Designing a minibinder against a putative pre-16S rRNA nuclease

The target is a putative bacterial pre-16S rRNA nuclease, possibly one domain of the full protein.

Target sequence: MYRLKEERTLAIDFGSKRIGIAITDPLNMFAYPLTTLSNDSTFIEKFKKILTEYSVVRIIVGMPYKESGEESVTGKVVLEFVENLKKQVTLEIILADERYSSEIAKQRIIESVPSKKKRRDKSLLDKNAAAVILEDYLRSNCS

Starting minibinder, 85 residues: SEEYERLKDEALERYKRIFAERDLFPIFPGMDEQLEFVLRILERIYEFGERSGEDTSFIRKFIRGLRKLLREVRREMEEERRRRQ

In silico complex, binder last:
Amino acid sequence: MYRLKEERTLAIDFGSKRIGIAITDPLNMFAYPLTTLSNDSTFIEKFKKILTEYSVVRIIVGMPYKESGEESVTGKVVLEFVENLKKQVTLEIILADERYSSEIAKQRIIESVPSKKKRRDKSLLDKNAAAVILEDYLRSNCS
Amino acid sequence: SEEYERLKDEALERYKRIFAERDLFPIFPGMDEQLEFVLRILERIYEFGERSGEDTSFIRKFIRGLRKLLREVRREMEEERRRRQ
Repeated sequence: MYRLKEERTLAIDFGSKRIGIAITDPLNMFAYPLTTLSNDSTFIEKFKKILTEYSVVRIIVGMPYKESGEESVTGKVVLEFVENLKKQVTLEIILADERYSSEIAKQRIIESVPSKKKRRDKSLLDKNAAAVILEDYLRSNCS
Repeated sequence: SEEYERLKDEALERYKRIFAERDLFPIFPGMDEQLEFVLRILERIYEFGERSGEDTSFIRKFIRGLRKLLREVRREMEEERRRRQ
């Protein structure tokens, strides 16, 4: 119902099973983990709803360079995802370096989440990794 | 100058917390009051910075953006109230 005119930036941490999402505040000063979506046929409709609800005008997609092998997604798979996303949305899509975002997100979860069980929640990791990607973008582009 | 930077950091942290626990919508009840509180703090920091010879350009931009945001939030809340009548 409520709709702000303030334009938001959104970041994606793409994975084979889950897609982490983060978004800026209305003044584009801070990045917040928003949600984690399943990487399946339901993704695109849920994603478009988010784009509308938050007046998103720019999408940042993390580009994994070979840092971790176990849960990493190759750059080719990310590029394919981006190409398919471009067919569904008209927003600007920017690739950003995510080499360290997952490690930083893990450290933040350890420092901020006292429950060992909750710290192992992979959805929490994914959306926090997206927030790290978005923070890095904001630091580089908000001077 | 140390006091100015501390006050600025505190205001930024208060603003950051407004959005930290959002679950459903980009606008929520009481958002206008929380934004106004931060705006009032920023205005006092601006006056302090001007008197102290600080570079207040960041605070000025923040105040301008926050005033615009607050107007939009209030407009949307008022429109919602009218629809319920």

The site takes in the target's N-terminal segment, the stretch from Asp25 to Tyr32, and the helix residue Tyr54. The binder meets it with its first helix, the following loop and its third helix. All structures and binding effects here are computed, not measured. Each variant is built from, and compared with, the best design so far, called the working design.

1. Q: Is L66I deleterious to binding of the target? A: No, it is predicted to be neutral. In the binder's third helix, Leu66 only grazes target Leu27, while isoleucine rests against it. The closer contact between these greasy side chains brings no clear gain, so leucine stays.

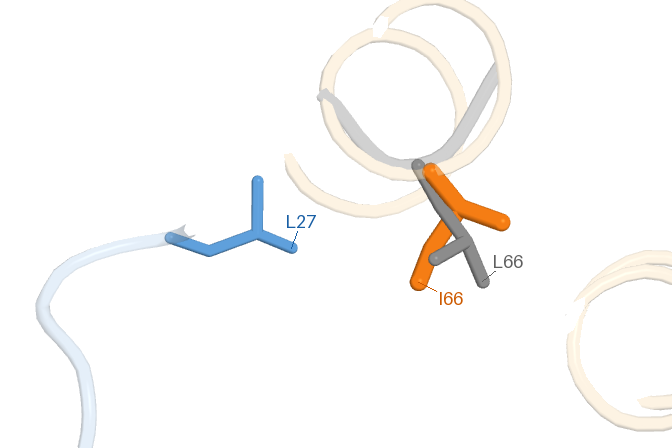
L66I beside target Leu27, with the old side chain gray, the new one orange and target residues blue, as in all close-ups. In every panel, a dashed line is a polar contact in that particular model; the discussion ignores those that don't recur across predictions.

2. Q: How would A20M+F62L+L69I change the binder's engagement with the target? A: It weakens predicted engagement and is dropped. Loop residue Met20 hardly reaches target Tyr32, just like alanine. In the third helix, Leu62 keeps target Met29 but loses Leu27, and Ile69 keeps target Pro26 and Leu27 but loses Leu4. Contacts with target Phe30 and Arg3 also vanish. Thinner packing may be responsible, though no single swap can be blamed.

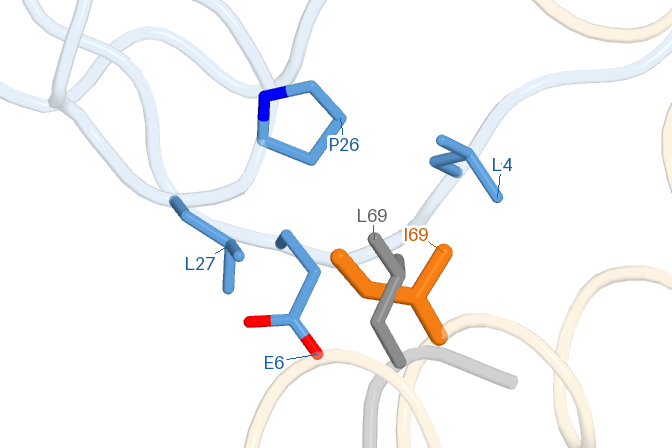
L69I with target Leu4, Glu6, Pro26 and Leu27.

3. Q: Could P26E boost the binder's affinity for the target? A: No, predicted binding stays level, and proline is retained. This loop position trades target Tyr54 for Met1. Binder Phe25 takes over Tyr54 and forms a backbone hydrogen bond with target Leu4, while binder Glu76 loses target Arg3. The gains and losses seem to cancel.

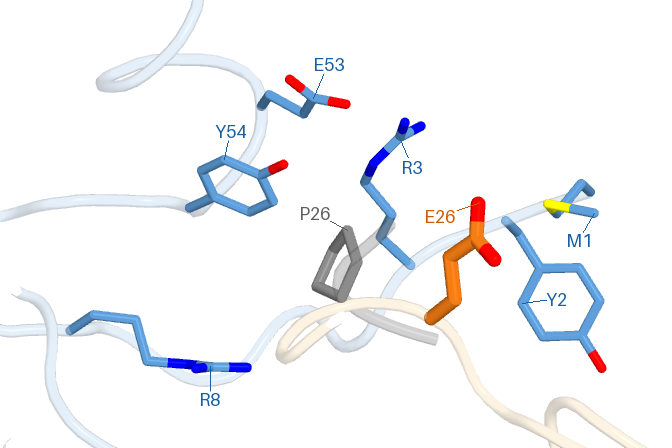
P26E with target Met1, Tyr2, Arg3, Arg8, Glu53 and Tyr54.

4. Q: Is F19T deleterious to binding? A: Yes, severely so in the prediction, and it is discarded. Phe19, in the binder's first helix, lies against target Asp25, Pro26 and Tyr32. With threonine, the binder cannot be placed reliably on the target. A small polar side chain probably cannot replace the ring's broad surface.

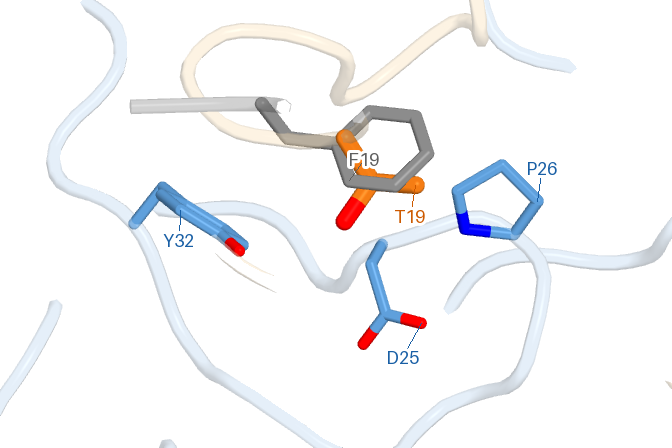
F19T, laid onto the earlier design's pose, with target Asp25, Pro26 and Tyr32.

5. Q: How would F62Y change engagement? A: It weakens computed engagement, so phenylalanine stays. Binder Phe62 touches target Leu27 and Met29, but tyrosine touches only Met29. The added hydroxyl may be poorly suited to this nonpolar patch.

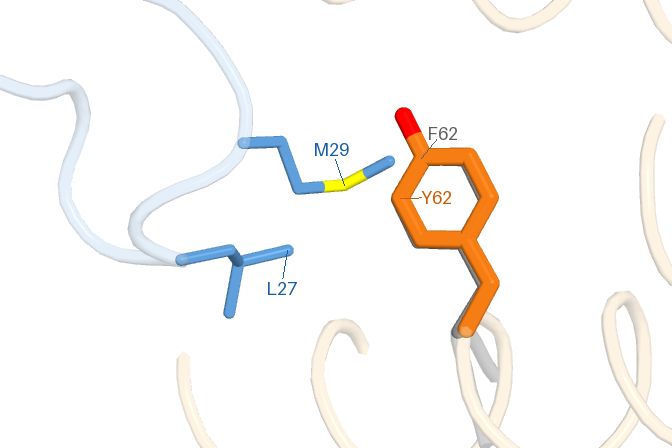
F62Y with target Leu27 and Met29.

6. Q: Could Y15V boost affinity? A: No, predicted binding falls sharply, and the swap is rejected. From the binder's first helix, Tyr15 hydrogen-bonds to target Asp25 and nestles against Asp25, Leu27, Met29 and Phe30. Valine has neither the reach nor the hydroxyl, which probably explains why no dependable binding arrangement emerges.

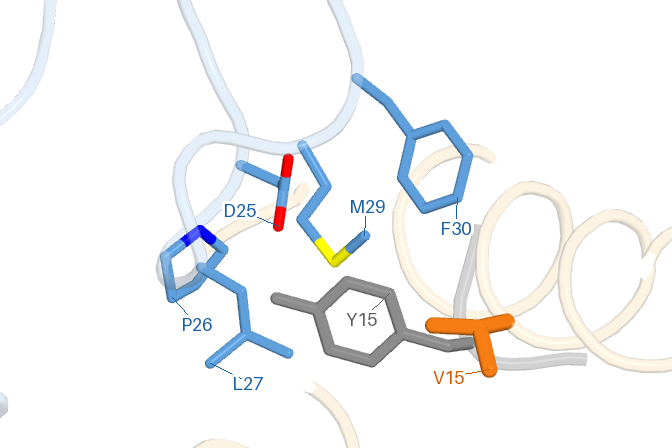
Y15V with target Asp25, Pro26, Leu27, Met29 and Phe30.

7. Q: Is E72R deleterious to binding? A: No, it is predicted to be advantageous, and it joins the working design. Glu72, in the binder's third helix, merely brushes target Leu4 and Lys5, whereas arginine settles against Lys5. Its long stem may help, but contact between two positive residues does not by itself explain the gain.

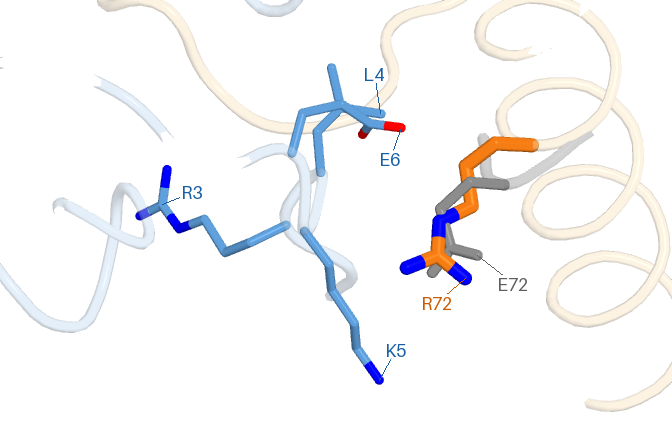
E72R with target Arg3, Leu4, Lys5 and Glu6.

8. Q: How would E80T change engagement? A: It weakens predicted engagement and is not kept. Late in the binder's third helix, Glu80 leans on target Tyr2, which threonine seems too short to reach. Binder Arg72 also loses target Lys5, and a new contact between binder Phe25 and target Ile23 does not compensate.

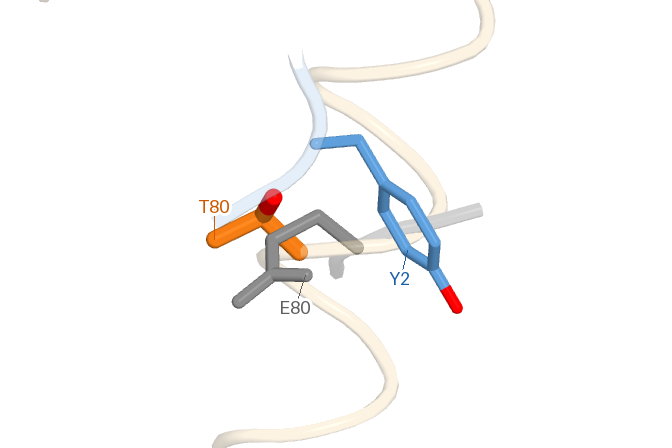
E80T with target Tyr2.

9. Q: Could K16R+I27V+Q34E boost affinity? A: Yes, it is predicted to, and all three swaps are carried forward. In the binder's first helix, Arg16 keeps lysine's contact with target Phe30 and its backbone hydrogen bond to Tyr32, though it no longer packs against Tyr32. Loop residue Val27 gives up target Leu4, and position 34, in the second helix, has no lasting target contact before or after. Binder Leu69, Arg72 and Glu80 lose target Leu4, Lys5 and Tyr2, respectively. These losses leave the improvement unexplained, and no one swap can claim it.

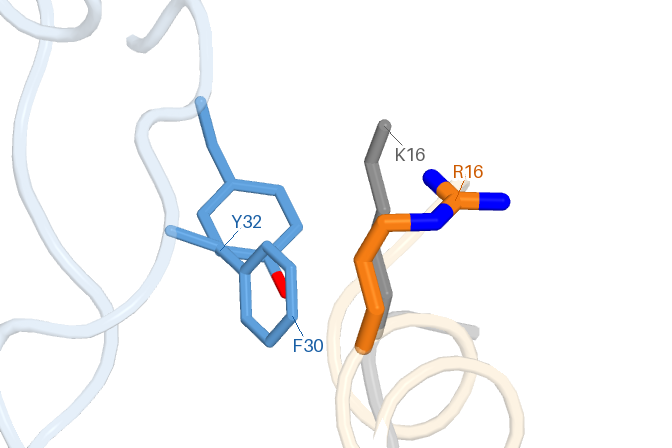
K16R with target Phe30 and Tyr32.

10. Q: Is P26Q deleterious to binding? A: No, the prediction finds it advantageous, and it enters the working design. The loop residue leaves target Glu53 and Tyr54 for Met1. Binder Leu24, Phe25 and Val27 gain backbone hydrogen bonds to target Arg8, Leu4 and Tyr2, respectively. Removing proline's rigid ring plausibly lets the loop lie along the target's N-terminal segment. Glutamate gave no net gain in an earlier design, so the replacement or its surroundings must matter too.

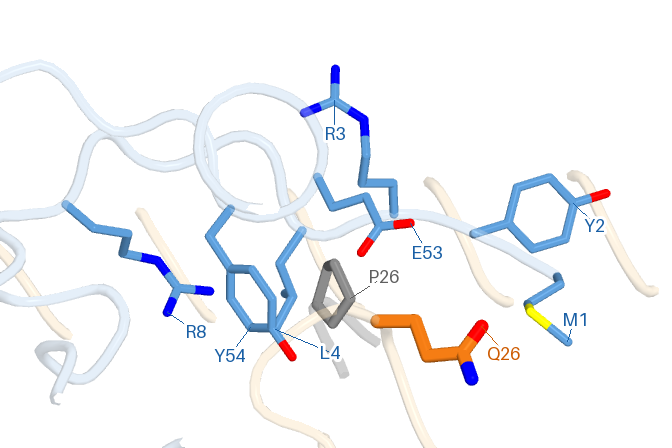
P26Q with target Met1, Tyr2, Arg3, Leu4, Arg8, Glu53 and Tyr54.

11. Q: How would A20G+L66M+E80A change engagement? A: It greatly weakens modelled engagement and is set aside. Binder Gly20 still only skims target Tyr32, and Met66 meets target Leu27 as leucine now does. Ala80 touches target Tyr2 but cannot make the hydrogen bond Glu80 has in the working design. Binder Leu24 also loses target Tyr54. The missing bond and glycine's flexibility may both contribute, but their effects are not separated.

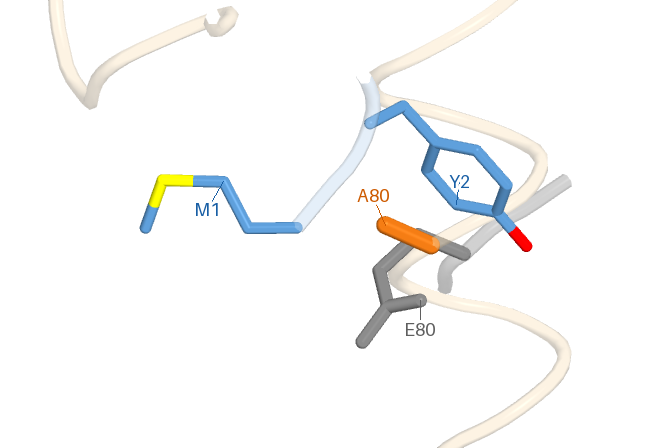
E80A with target Met1 and Tyr2.

12. Q: Could R16L boost affinity? A: No, computed binding drops steeply, so arginine stays. Binder Arg16 now lies against target Phe30 and Tyr32 and makes the backbone hydrogen bond to Tyr32, whereas leucine scarcely reaches Phe30. The binder shifts: its Tyr15 loses target Met29 and its Phe19 loses target Asp25 and Tyr32, while its third helix gains contacts with Met29 and Phe30. A long, positively charged side chain here appears to keep the first helix seated.

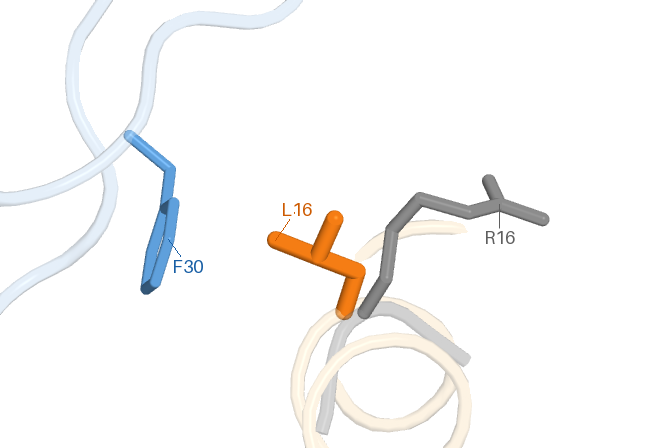
R16L with target Phe30, the old binder laid onto the new pose.

13. Q: Is A20L deleterious to binding? A: No, it is neutral in the prediction, and alanine is retained. Leucine reaches from the binder's loop to target Tyr32, which alanine only grazes. The position has room for bulk, but filling it seems to add little.

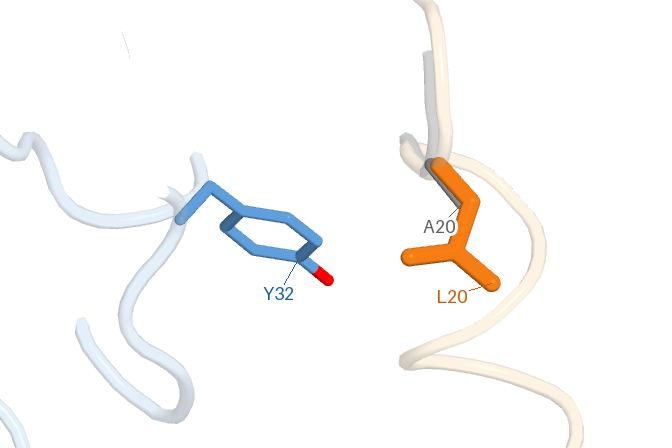
A20L with target Tyr32.

14. Q: How would F62M change engagement? A: It leaves predicted engagement about the same and is not adopted. Methionine keeps target Met29 but loses Leu27, and binder Leu12 loses target Phe30. Tyrosine also lost Leu27 and fared worse, so that contact alone does not decide the outcome. A flexible, nonpolar side chain may simply fit better than one bearing a hydroxyl.

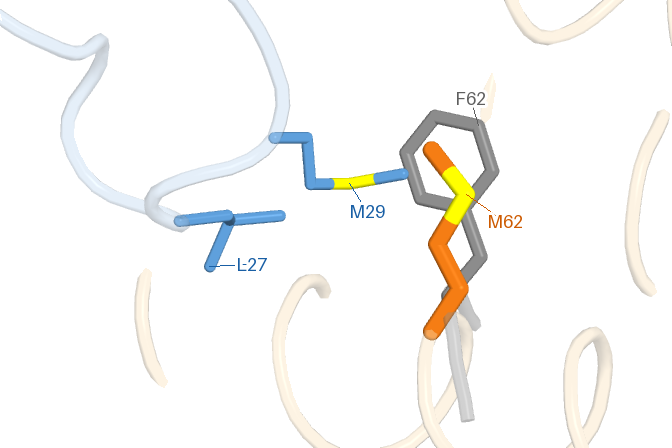
F62M with target Leu27 and Met29.

15. Q: Could L12F+E50R+E80T boost affinity? A: No, predicted binding is much reduced, and the variant is dropped. In the binder's first helix, Phe12 contacts target Phe30 as leucine does. Position 50, in the second helix, stays clear of the target. Thr80 loses both packing and hydrogen bonding with target Tyr2. E80T was unfavorable alone and probably contributes, though the other swaps may deepen the loss.

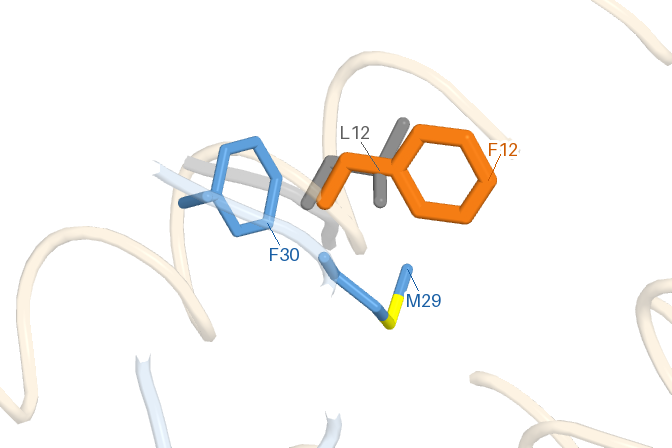
L12F with target Met29 and Phe30.

16. Q: Is R22G+Q26E+F58A deleterious to binding? A: Yes, it is predicted to be, and none of it is kept. In the binder's loop, position 22 has no stable target contact either way, and Glu26 touches target Met1 as glutamine does. In the third helix, Ala58 loses phenylalanine's contact with target Met29. That loss, a looser loop or the changed charge could each be the cause.

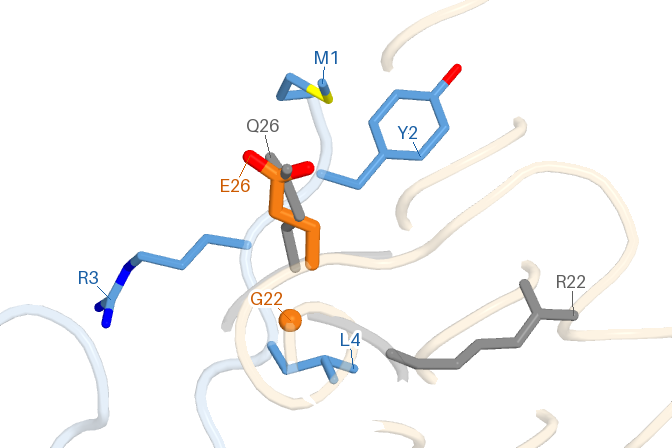
Q26E and R22G with target Met1, Tyr2, Arg3 and Leu4.

17. Q: How would L24T+Q26L+L69F change engagement? A: It weakens computed engagement, so the working design stands. In the binder's loop, Thr24 keeps the backbone hydrogen bond to target Arg8 and adds another bond to it, but loses leucine's packing against target Tyr32 and Tyr54. Leu26 adds target Arg3 to Met1, and Phe69 adds target Leu4 to Glu6, Pro26 and Leu27. Losing contact with the tyrosines may outweigh these gains, though L24T is not tested alone.

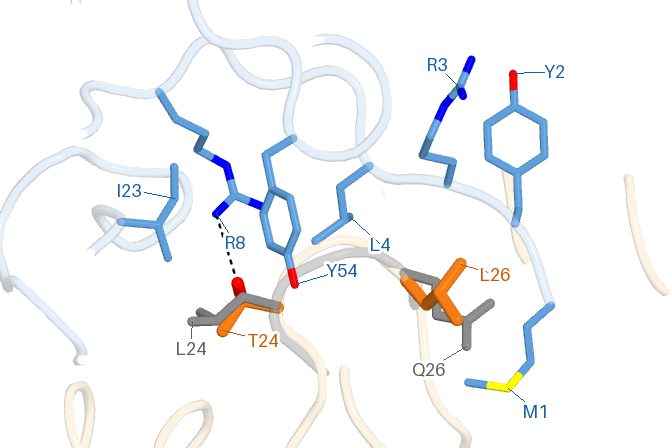
L24T and Q26L with target Met1, Tyr2, Arg3, Leu4, Arg8, Ile23 and Tyr54.

18. Q: Could L66F boost affinity? A: No, it lowers predicted binding, and leucine stays. Both side chains at binder position 66 contact target Leu27, so the contacts do not explain the loss. Since isoleucine was tolerated, the ring may be too bulky.

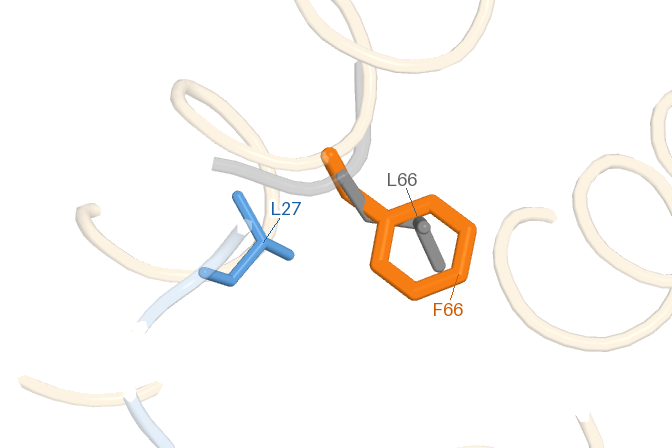
L66F with target Leu27.

The best design overall comes from variant 10 and carries K16R+P26Q+I27V+Q34E+E72R. It is predicted to bind far better than the start, with a confidently modelled interface.

Final sequence: SEEYERLKDEALERYRRIFAERDLFQVFPGMDEELEFVLRILERIYEFGERSGEDTSFIRKFIRGLRKLLRRVRREMEEERRRRQ

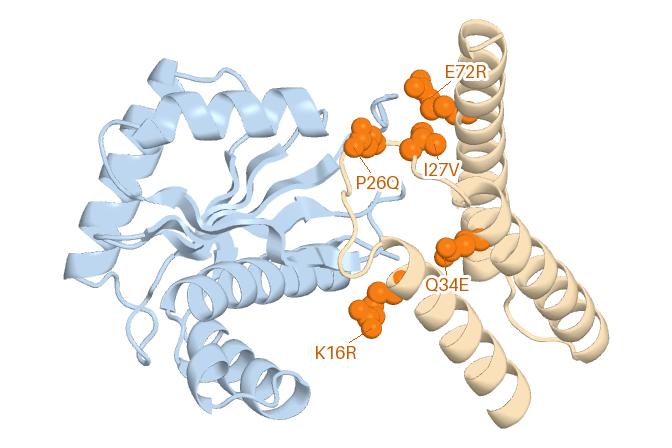
The final complex, with the target pale blue, the binder pale orange and side chains that differ from the start as orange spheres.

What does this target want from a binder? Against its Asp25 to Tyr32 stretch, the predictions favor a first helix with a hydrogen-bonding aromatic at binder position 15, a large nonpolar ring at 19, and a long basic side chain such as arginine at 16. For target Leu27 and Met29, they favor phenylalanine or methionine at binder position 62 and a leucine-sized side chain at 66, supported in the final model by binder Phe58 and Leu69.

Along the target's N-terminal segment, they favor a loop able to form backbone hydrogen bonds, with glutamine at binder position 26 and, less certainly, leucine at 24 against target Tyr32 and Tyr54. They also favor binder Arg72, which forms a salt bridge with target Glu6 in the final model, and binder Glu80, which joins binder Arg83 in hydrogen-bonding to target Tyr2.

The predictions argue against small side chains at binder positions 15, 19 and 80, leucine at 16, tyrosine at 62 and phenylalanine at 66. Extra contact alone, as at position 20, need not improve predicted binding.